# Designing a minibinder against a bacterial ribosomal-protein-serine acetyltransferase

This site on bacterial ribosomal-protein-serine acetyltransferase mixes exposed hydrophobic side chains with acidic ones, spread over loops, helices and strands. A binder has to cover the oily patches while leaving nearby charges and backbone groups with partners or access to water.

Target sequence: MKFSKIETERLILRKFKETDAETFYQYRTNPEVALYQGEMWVNFKIEQAVEFVKEQMDFEPGIPDSWFQIAIELKNTGNLVGDLAIHTLPQDINQAEIGFTLNPSYQNKGFGIEAVRNLLGLIFNVWNRHRVIAITDVRNEPSIKLLDKIGMRKEGHFIKNAWNKGEYTDEYLFALLKEEWK

Starting binder, 92 residues: MSEELERKMLAFYKRFTSLDDVGEKKALIKRFFRKNRGEALRSLSPEERRQYEQMKRNAPGQSEDEVLGLYMLQLFSRRRFPAVFELGKKRR

Folding the sequences together gives this model.
């Protein structure tokens, strides 16, 4: 079944629309947000944002090795407050990696955990996937706290496995199985 | 990719993305690529063939039709949605 929107207590998790591109560009290039993101997001241009948003509008989840992005909209304002990402693994479409990014203006209000919990409900209860992972820089304390609060297990610590912004960094791998999801 | 294979891949892609269940998706992949294996393999460049062969070596327990189907879905989707794949590839 194709992705349709998900309504939460305060949020709408939906496909991108063309008018998201400027706000998406602004928060994705914000230095605080970009600190632990891959290098393509650091020098990201507005034209790339427009093109990415346009393609994501027509893209469907579940393609091996694809990142499907979901817009996070705040119900009471209609504002784009962030995005979720789902990577379907290239050789096992029954597994996914997730990412999440909040606009700095909307941090520390519980929106991140509200969005991610509902995303996991989509992946496990609707798509019936086996396993979800998340990979994060060991210094990214906000992400680590969120993943821990969700109940994901820290399954790995990868020593200097990632090249990011001129240096090798450590990463944690977190995981959750469908049978562990509650 | 030939015009004929492109039409078949588009129809296959639409059917694949309409399913939720992984078992049904895998069955669809196997049935389609059992029928279309030769044409699909002939459509690959030397580099694409090397990538497929590497993917196959990394998955010795998977059906060859399933591995080919997963590779072809990636290839087809990267051609249609380059921005989606470009922004995701630096996650490691």
């Amino acid at each position: 079944m194709k992705f349709s929107k998900i309504e939460t207590e305060r949020l709408i998790l939906r496909k991108f629309k063309e008018t998201d591109a400027e706000t998406f560009y602004q928060y994705r290039t914000n230095p605080e947000v970009a600190l632990y993101q891959g290098e393509m997001w650091v020098n990201f241009k507005i034209e790339q944002a427009v093109e990415f948003v346009k393609e994501q509008m027509d893209f469907e989840p579940g393609i091996p090795d694809s990142w499907f992005q979901i817009a996070i909209e705040l119900k009471n304002t209609g504002n784009l407050v962030g995005d979720l990402a789902i990577h379907t693994l290239p050789q096992d479409i029954n597994q996914a990696e997730i990412g999440f990014t909040l606009n700095p203006s909307y941090q520390n209000k519980g929106f991140g955990i509200e969005a991610v919990r509902n995303l996991l409900g989509l992946i496990f209860n609707v798509w019936n996937r086996h396993r979800v992972i998340a990979i994060t820089d060991v210094r990214n304390e906000p992400s680590i706290k969120l993943l821990d609060k969700i109940g994901m297990r820290k399954e790995g610590h990868f020593i200097k496995n990632a090249w990011n912004k001129g240096e090798y960094t450590d990463e944690y791998l977190f995981a959750l199985l469908k049978e562990e999801w509650k | 990719m030939s015009e004929e294979l492109e039409r078949k891949m588009l129809a296959f892609y639409k059917r694949f993305t309409s399913l939720d269940d992984v078992g049904e998706k895998k069955a669809l992949i196997k049935r389609f690529f059992r029928k279309n294996r030769g044409e699909a393999l002939r459509s690959l460049s030397p580099e694409e063939r090397r990538q497929y062969e590497q993917m196959k070596r990394n998955a010795p327990g998977q059906s060859e039709d399933e591995v080919l189907g997963l590779y072809m879905l990636q290839l087809f989707s990267r051609r249609r949605f380059p921005a989606v794949f470009e922004l995701g590839k630096k996650r490691r």

All structures and outcomes here are computed from models of the interface, with nothing measured. Each round edits the reference, meaning the leading design at that point, and is compared with it.

## 1. Position 16

What happens when binder phenylalanine 16 changes to valine?

Prediction: The variant is predicted to bind much more weakly and is dropped. In the binder's first helix, Phe16 rests against target loop residues Ile63 and Ile93, whereas Val16 only grazes target Met1. Valine is also hydrophobic, but probably too short to span this gap.

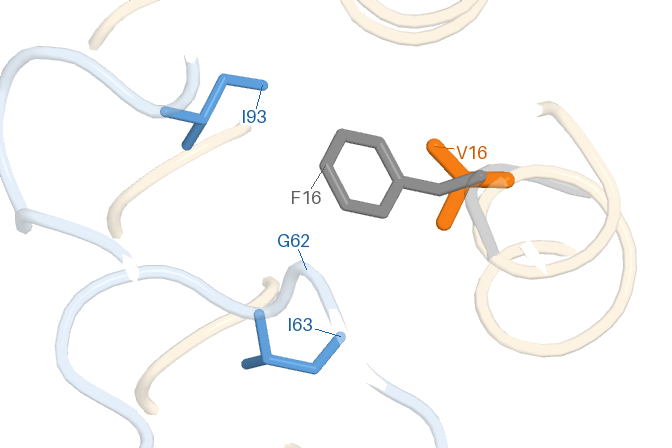
Phenylalanine 16 to valine near target Gly62, Ile63 and Ile93, with the old side chain gray, the new one orange and target residues blue. The close-ups each come from a single predicted structure, whose polar contacts are dashed; the text goes by what most predictions agree on, which may be fewer bonds.

## 2. Position 13

How does the design fare with tyrosine 13 changed to lysine?

Prediction: It comes out far behind in the prediction, so Tyr13 stays. This first-helix ring lies against target Ile63. The lysine variant has no reliable placement, so its contacts are unknown, though a charge may suit that oily neighbor poorly.

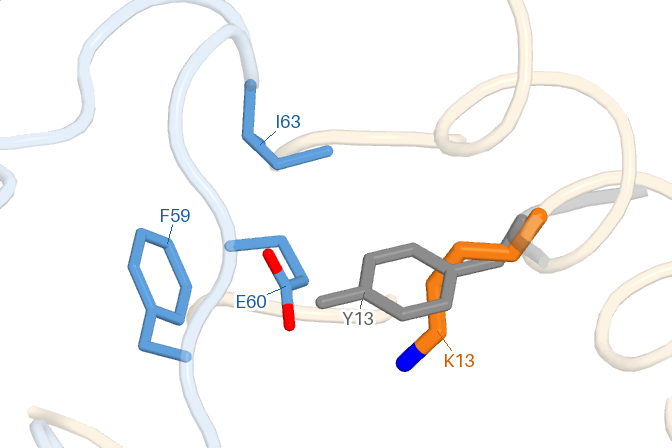
Tyrosine 13 to lysine, overlaid on the reference pose, near target Phe59, Glu60 and Ile63.

## 3. Position 22

What follows from changing valine 22 to arginine?

Prediction: The edit underperforms badly in silico and is discarded. Val22, in the second helix, nestles among target Ile93, Asn94 and Arg129. Arg22 keeps only Asn94, and binder Asp20 loses its backbone hydrogen bond to Arg129. A long, positive side chain plausibly fits poorly beside the target's own arginine.

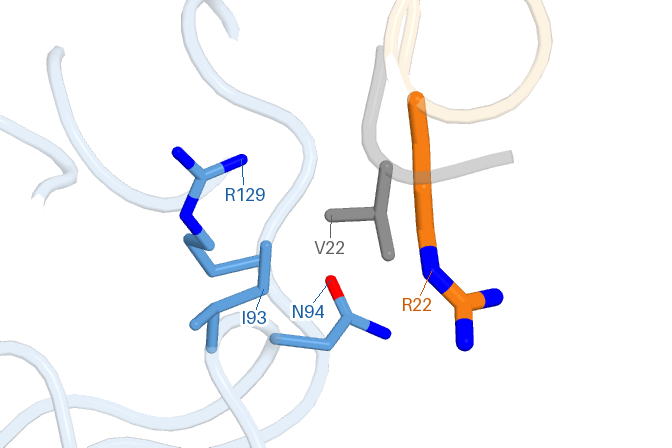
Valine 22 to arginine beside target Ile93, Asn94 and Arg129.

## 4. Positions 16 and 17

What is the effect of phenylalanine 16 to tyrosine together with threonine 17 to valine?

Prediction: The pair is predicted to bind more tightly and becomes the reference. Tyr16 keeps target Ile63, gives up Ile93, and hydrogen-bonds to the backbone of Gly62. Val17 retains threonine's contact with target Glu60 and adds a backbone-to-backbone hydrogen bond with Met1. Binder Arg92 also gains a salt bridge to target Glu171. Either edit, or both, could explain the gain.

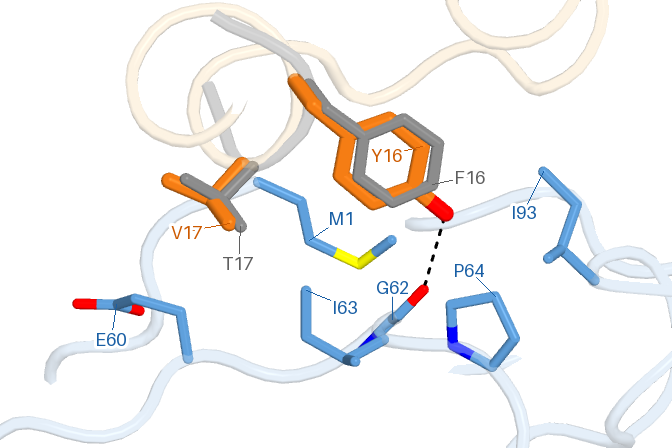
Phenylalanine 16 to tyrosine and threonine 17 to valine, with target Met1, Glu60, Gly62, Ile63, Pro64 and Ile93.

## 5. Positions 16 and 22

How does tyrosine 16 to methionine fare alongside valine 22 to isoleucine?

Prediction: Modelled binding is much weaker, and neither edit is kept. Met16 loses the hydrogen bond to target Gly62 and only brushes Met1 and Ile63. Ile22 keeps all of valine's partners. The lost ring is therefore the likelier cause, although the edits are not separated.

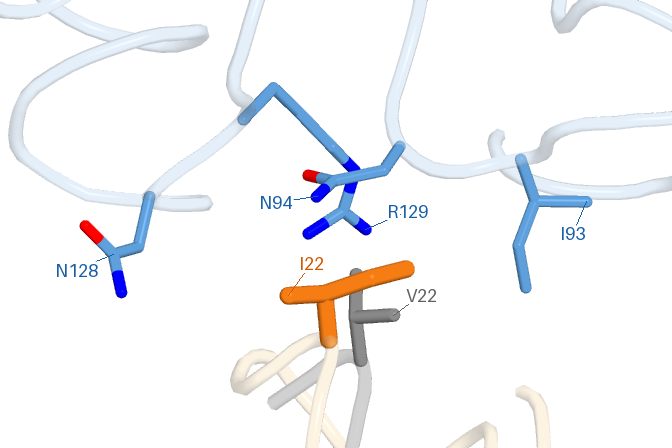
Valine 22 to isoleucine among target Ile93, Asn94, Asn128 and Arg129.

## 6. Positions 77 and 88

What comes of serine 77 to valine with glycine 88 to tyrosine?

Prediction: The variant is about level in silico, and the reference stands. Both original residues make only glancing contact. Val77, in the fourth helix, meets target Phe59 and Ile63. Tyr88, in the fifth, lies against Met40, Phe52 and Trp67 and hydrogen-bonds to Gln69. Binder Arg92 trades its salt bridge with target Glu171 for one with Asp65. The contacts do not explain why the added coverage brings no gain.

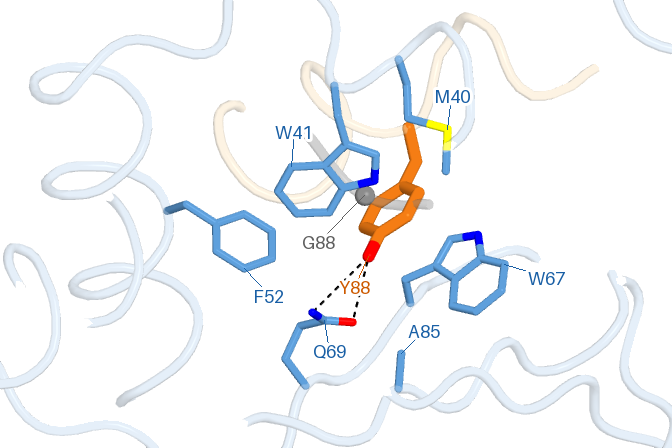
Glycine 88 to tyrosine near target Met40, Trp41, Phe52, Trp67, Gln69 and Ala85.

## 7. Positions 18 and 20

What happens with serine 18 to isoleucine and aspartate 20 to tryptophan?

Prediction: Computed binding is essentially unchanged, so neither is adopted. Ile18 keeps serine's backbone hydrogen bond with target Met1 and adds contact with Lys2. Trp20, in a loop, preserves aspartate's links to Met1 and Arg129 while reaching Val126 and Trp127. Bonds made through the binder's backbone may explain the tolerance for such different side chains.

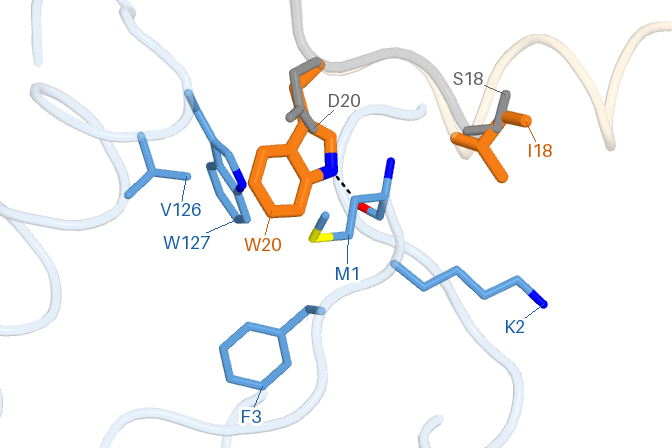
Serine 18 to isoleucine and aspartate 20 to tryptophan, with target Met1, Lys2, Phe3, Val126 and Trp127.

## 8. Positions 87 and 88

What results from leucine 87 to valine plus glycine 88 to arginine?

Prediction: The pair falls far behind in the prediction and is set aside. Leu87 sits against target Met40, Phe44, Gln48 and Phe52, while Gly88 skims Met40, Phe52 and Trp67. The variant cannot be placed dependably. Shortening the leucine, bringing a charge to this largely hydrophobic patch, or both could be responsible.

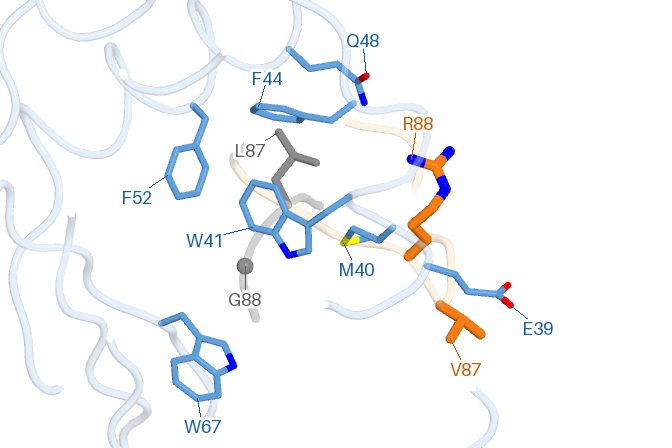
Leucine 87 to valine and glycine 88 to arginine, overlaid on the reference pose, near target Met40, Phe44, Phe52 and Trp67.

## 9. Position 82

How does proline 82 to arginine compare?

Prediction: It is predicted to bind far more weakly, so proline remains. Pro82 begins the fifth helix, resting against target Glu55. Arg82 makes a backbone hydrogen bond to Glu55 but no salt bridge, and binder Phe81 loses contact with that glutamate. Proline's rigidity may help hold this segment in position.

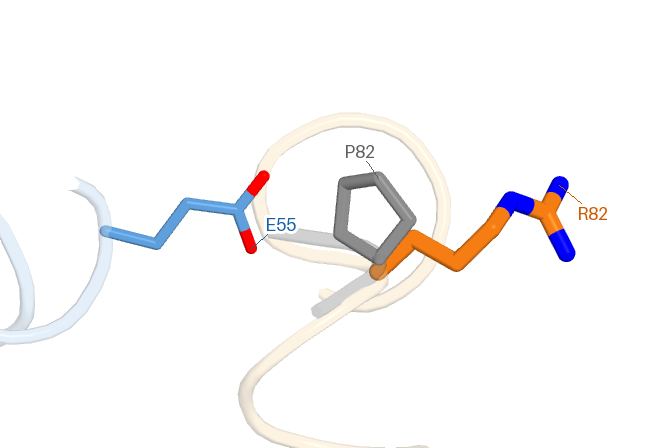
Proline 82 to arginine beside target Glu55.

## 10. Position 16

What does tyrosine 16 to valine do?

Prediction: This edit underperforms by a wide margin in silico and is not kept. Tyr16 engages target Gly62 and Ile63, but Val16 finds no lasting partner. Binder Leu73 and Gln74 also slip away from target Pro64. As in round 1, valine seems to lack the reach.

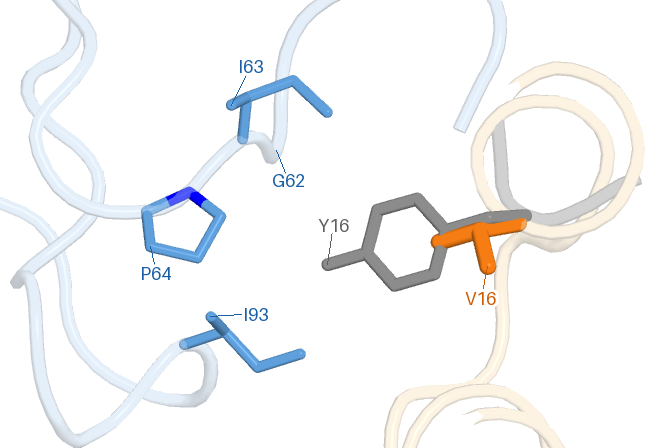
Tyrosine 16 to valine near target Gly62, Ile63, Pro64 and Ile93.

## 11. Position 84

What is the outcome of valine 84 to tryptophan?

Prediction: The variant comes out behind in the prediction, and valine stays. Val84, in the fifth helix, fits against target Glu55, Gln56 and Phe59. Trp84 extends to Ser66 and Trp67, hydrogen-bonding to the latter's backbone. However, both it and binder Pro82 lose their packing against Glu55, suggesting that the bulk disturbs a close fit.

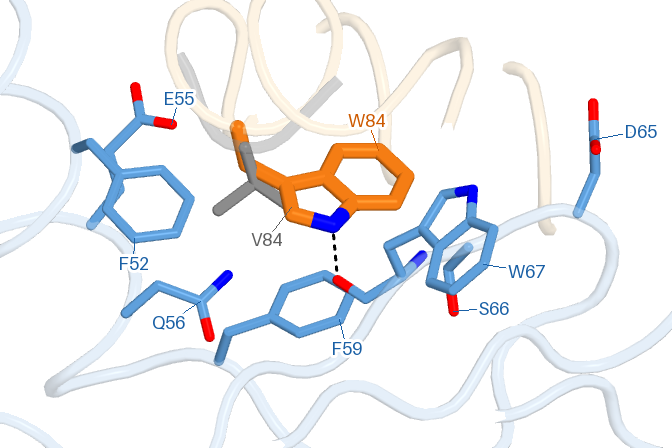
Valine 84 to tryptophan among target Glu55, Gln56, Phe59, Ser66 and Trp67.

## 12. Positions 25 and 82

How do lysine 25 to serine and proline 82 to asparagine fare together?

Prediction: They are predicted to bind more weakly and are not carried forward. In the second helix, Lys25 leans on target Ile93, which the shorter serine scarcely reaches. Asn82, like arginine earlier, replaces proline's packing against target Glu55 with a backbone hydrogen bond. Either loss could matter.

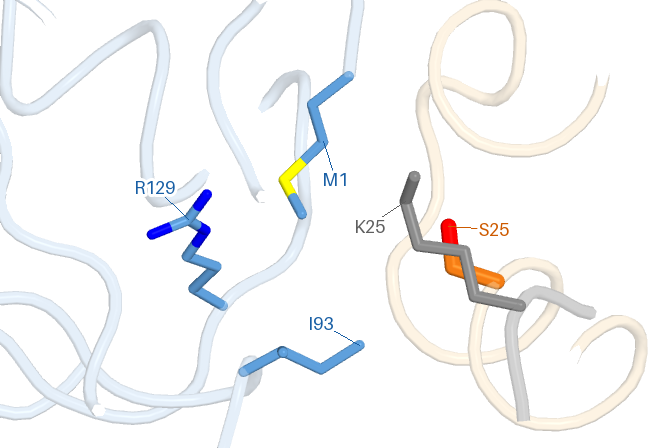
Lysine 25 to serine near target Met1, Ile93 and Arg129.

## 13. Position 85

What happens when phenylalanine 85 changes to tryptophan?

Prediction: The variant outperforms in silico and becomes the reference. Phe85, in the fifth helix, touches target Phe59 and Ser66. Trp85 keeps Ser66 and exchanges Phe59 for Ile63 and Asp65, while binder Leu73 also reaches Ile63. The broader ring probably covers this loop and strand better, outweighing a lost hydrogen bond from binder Gln74 to target Pro90.

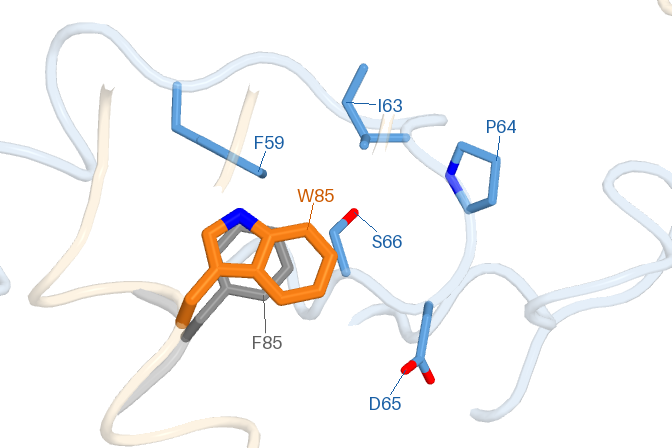
Phenylalanine 85 to tryptophan beside target Phe59, Ile63, Pro64, Asp65 and Ser66.

## 14. Position 13

What is the effect of tyrosine 13 to methionine?

Prediction: The two come out roughly even in the prediction, and tyrosine is retained. Met13 takes over the contact with target Ile63, which binder Val17 gains and Trp85 loses. Taken with round 2, this suggests that position 13 needs hydrophobic bulk but not necessarily a ring.

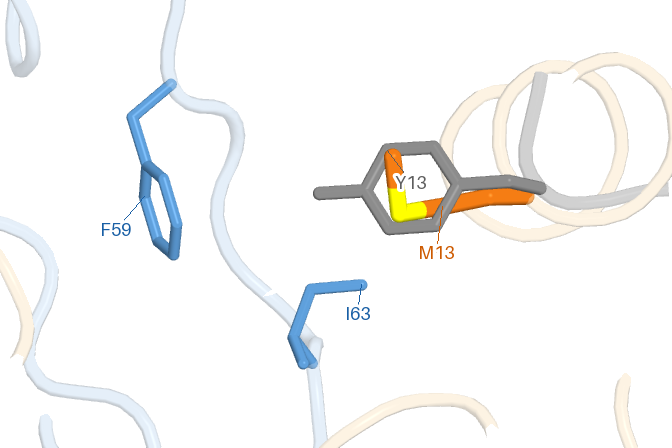
Tyrosine 13 to methionine near target Phe59 and Ile63.

## 15. Position 16

What follows from tyrosine 16 to phenylalanine?

Prediction: Modelled binding stays about the same, so the reference keeps Tyr16. Phe16 gives up the hydrogen bond to target Gly62 but rests against Ile63, Pro64 and Ile93. The ring seems to matter more than the hydroxyl, which cautions against crediting tyrosine alone for round 4.

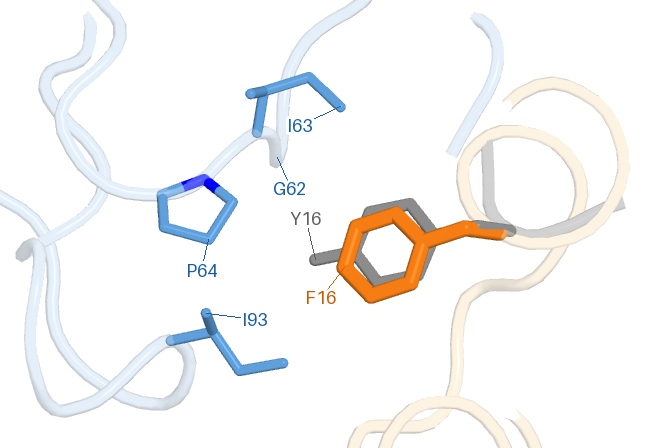
Tyrosine 16 to phenylalanine among target Gly62, Ile63, Pro64 and Ile93.

## The final design

The best design comes from round 13 and carries phenylalanine 16 to tyrosine, threonine 17 to valine and phenylalanine 85 to tryptophan. It is predicted to bind much more tightly than the start, with a confidently modelled interface.

Final binder: MSEELERKMLAFYKRYVSLDDVGEKKALIKRFFRKNRGEALRSLSPEERRQYEQMKRNAPGQSEDEVLGLYMLQLFSRRRFPAVWELGKKRR

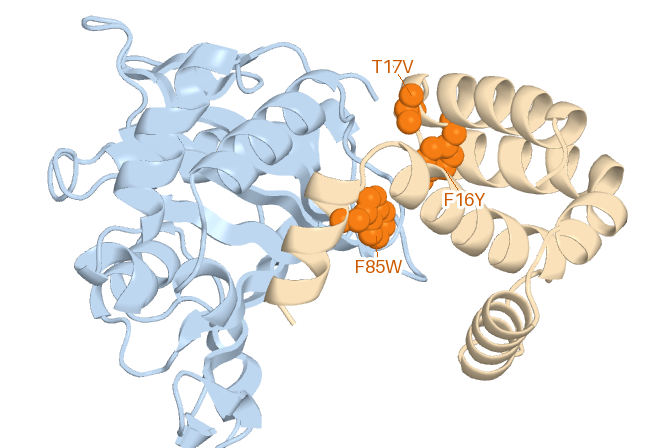
The whole final complex, with the target pale blue, the binder pale orange and side chains that differ from the start as orange spheres.

## What this target wants

The predictions favor hydrophobic cover around target Ile63: an aromatic ring at binder position 16, tyrosine or methionine at 13, and tryptophan at 85. Val17 belongs to the favored design, though its own contribution is never isolated.

Along the target helix bearing Glu55, they favor binder Pro82 and a compact Val84. Binder Val22 suits target Ile93 and Arg129. Binder Lys25 and Leu87 also appear worth keeping, although each is changed only in a pair.

The predictions disfavor valine at 16, lysine at 13, arginine at 22 or 82, and tryptophan at 84. The larger side chains tried in pairs at 18 and 20, and at 77 and 88, bring no computed advantage, so extra contact alone is a poor guide at this site.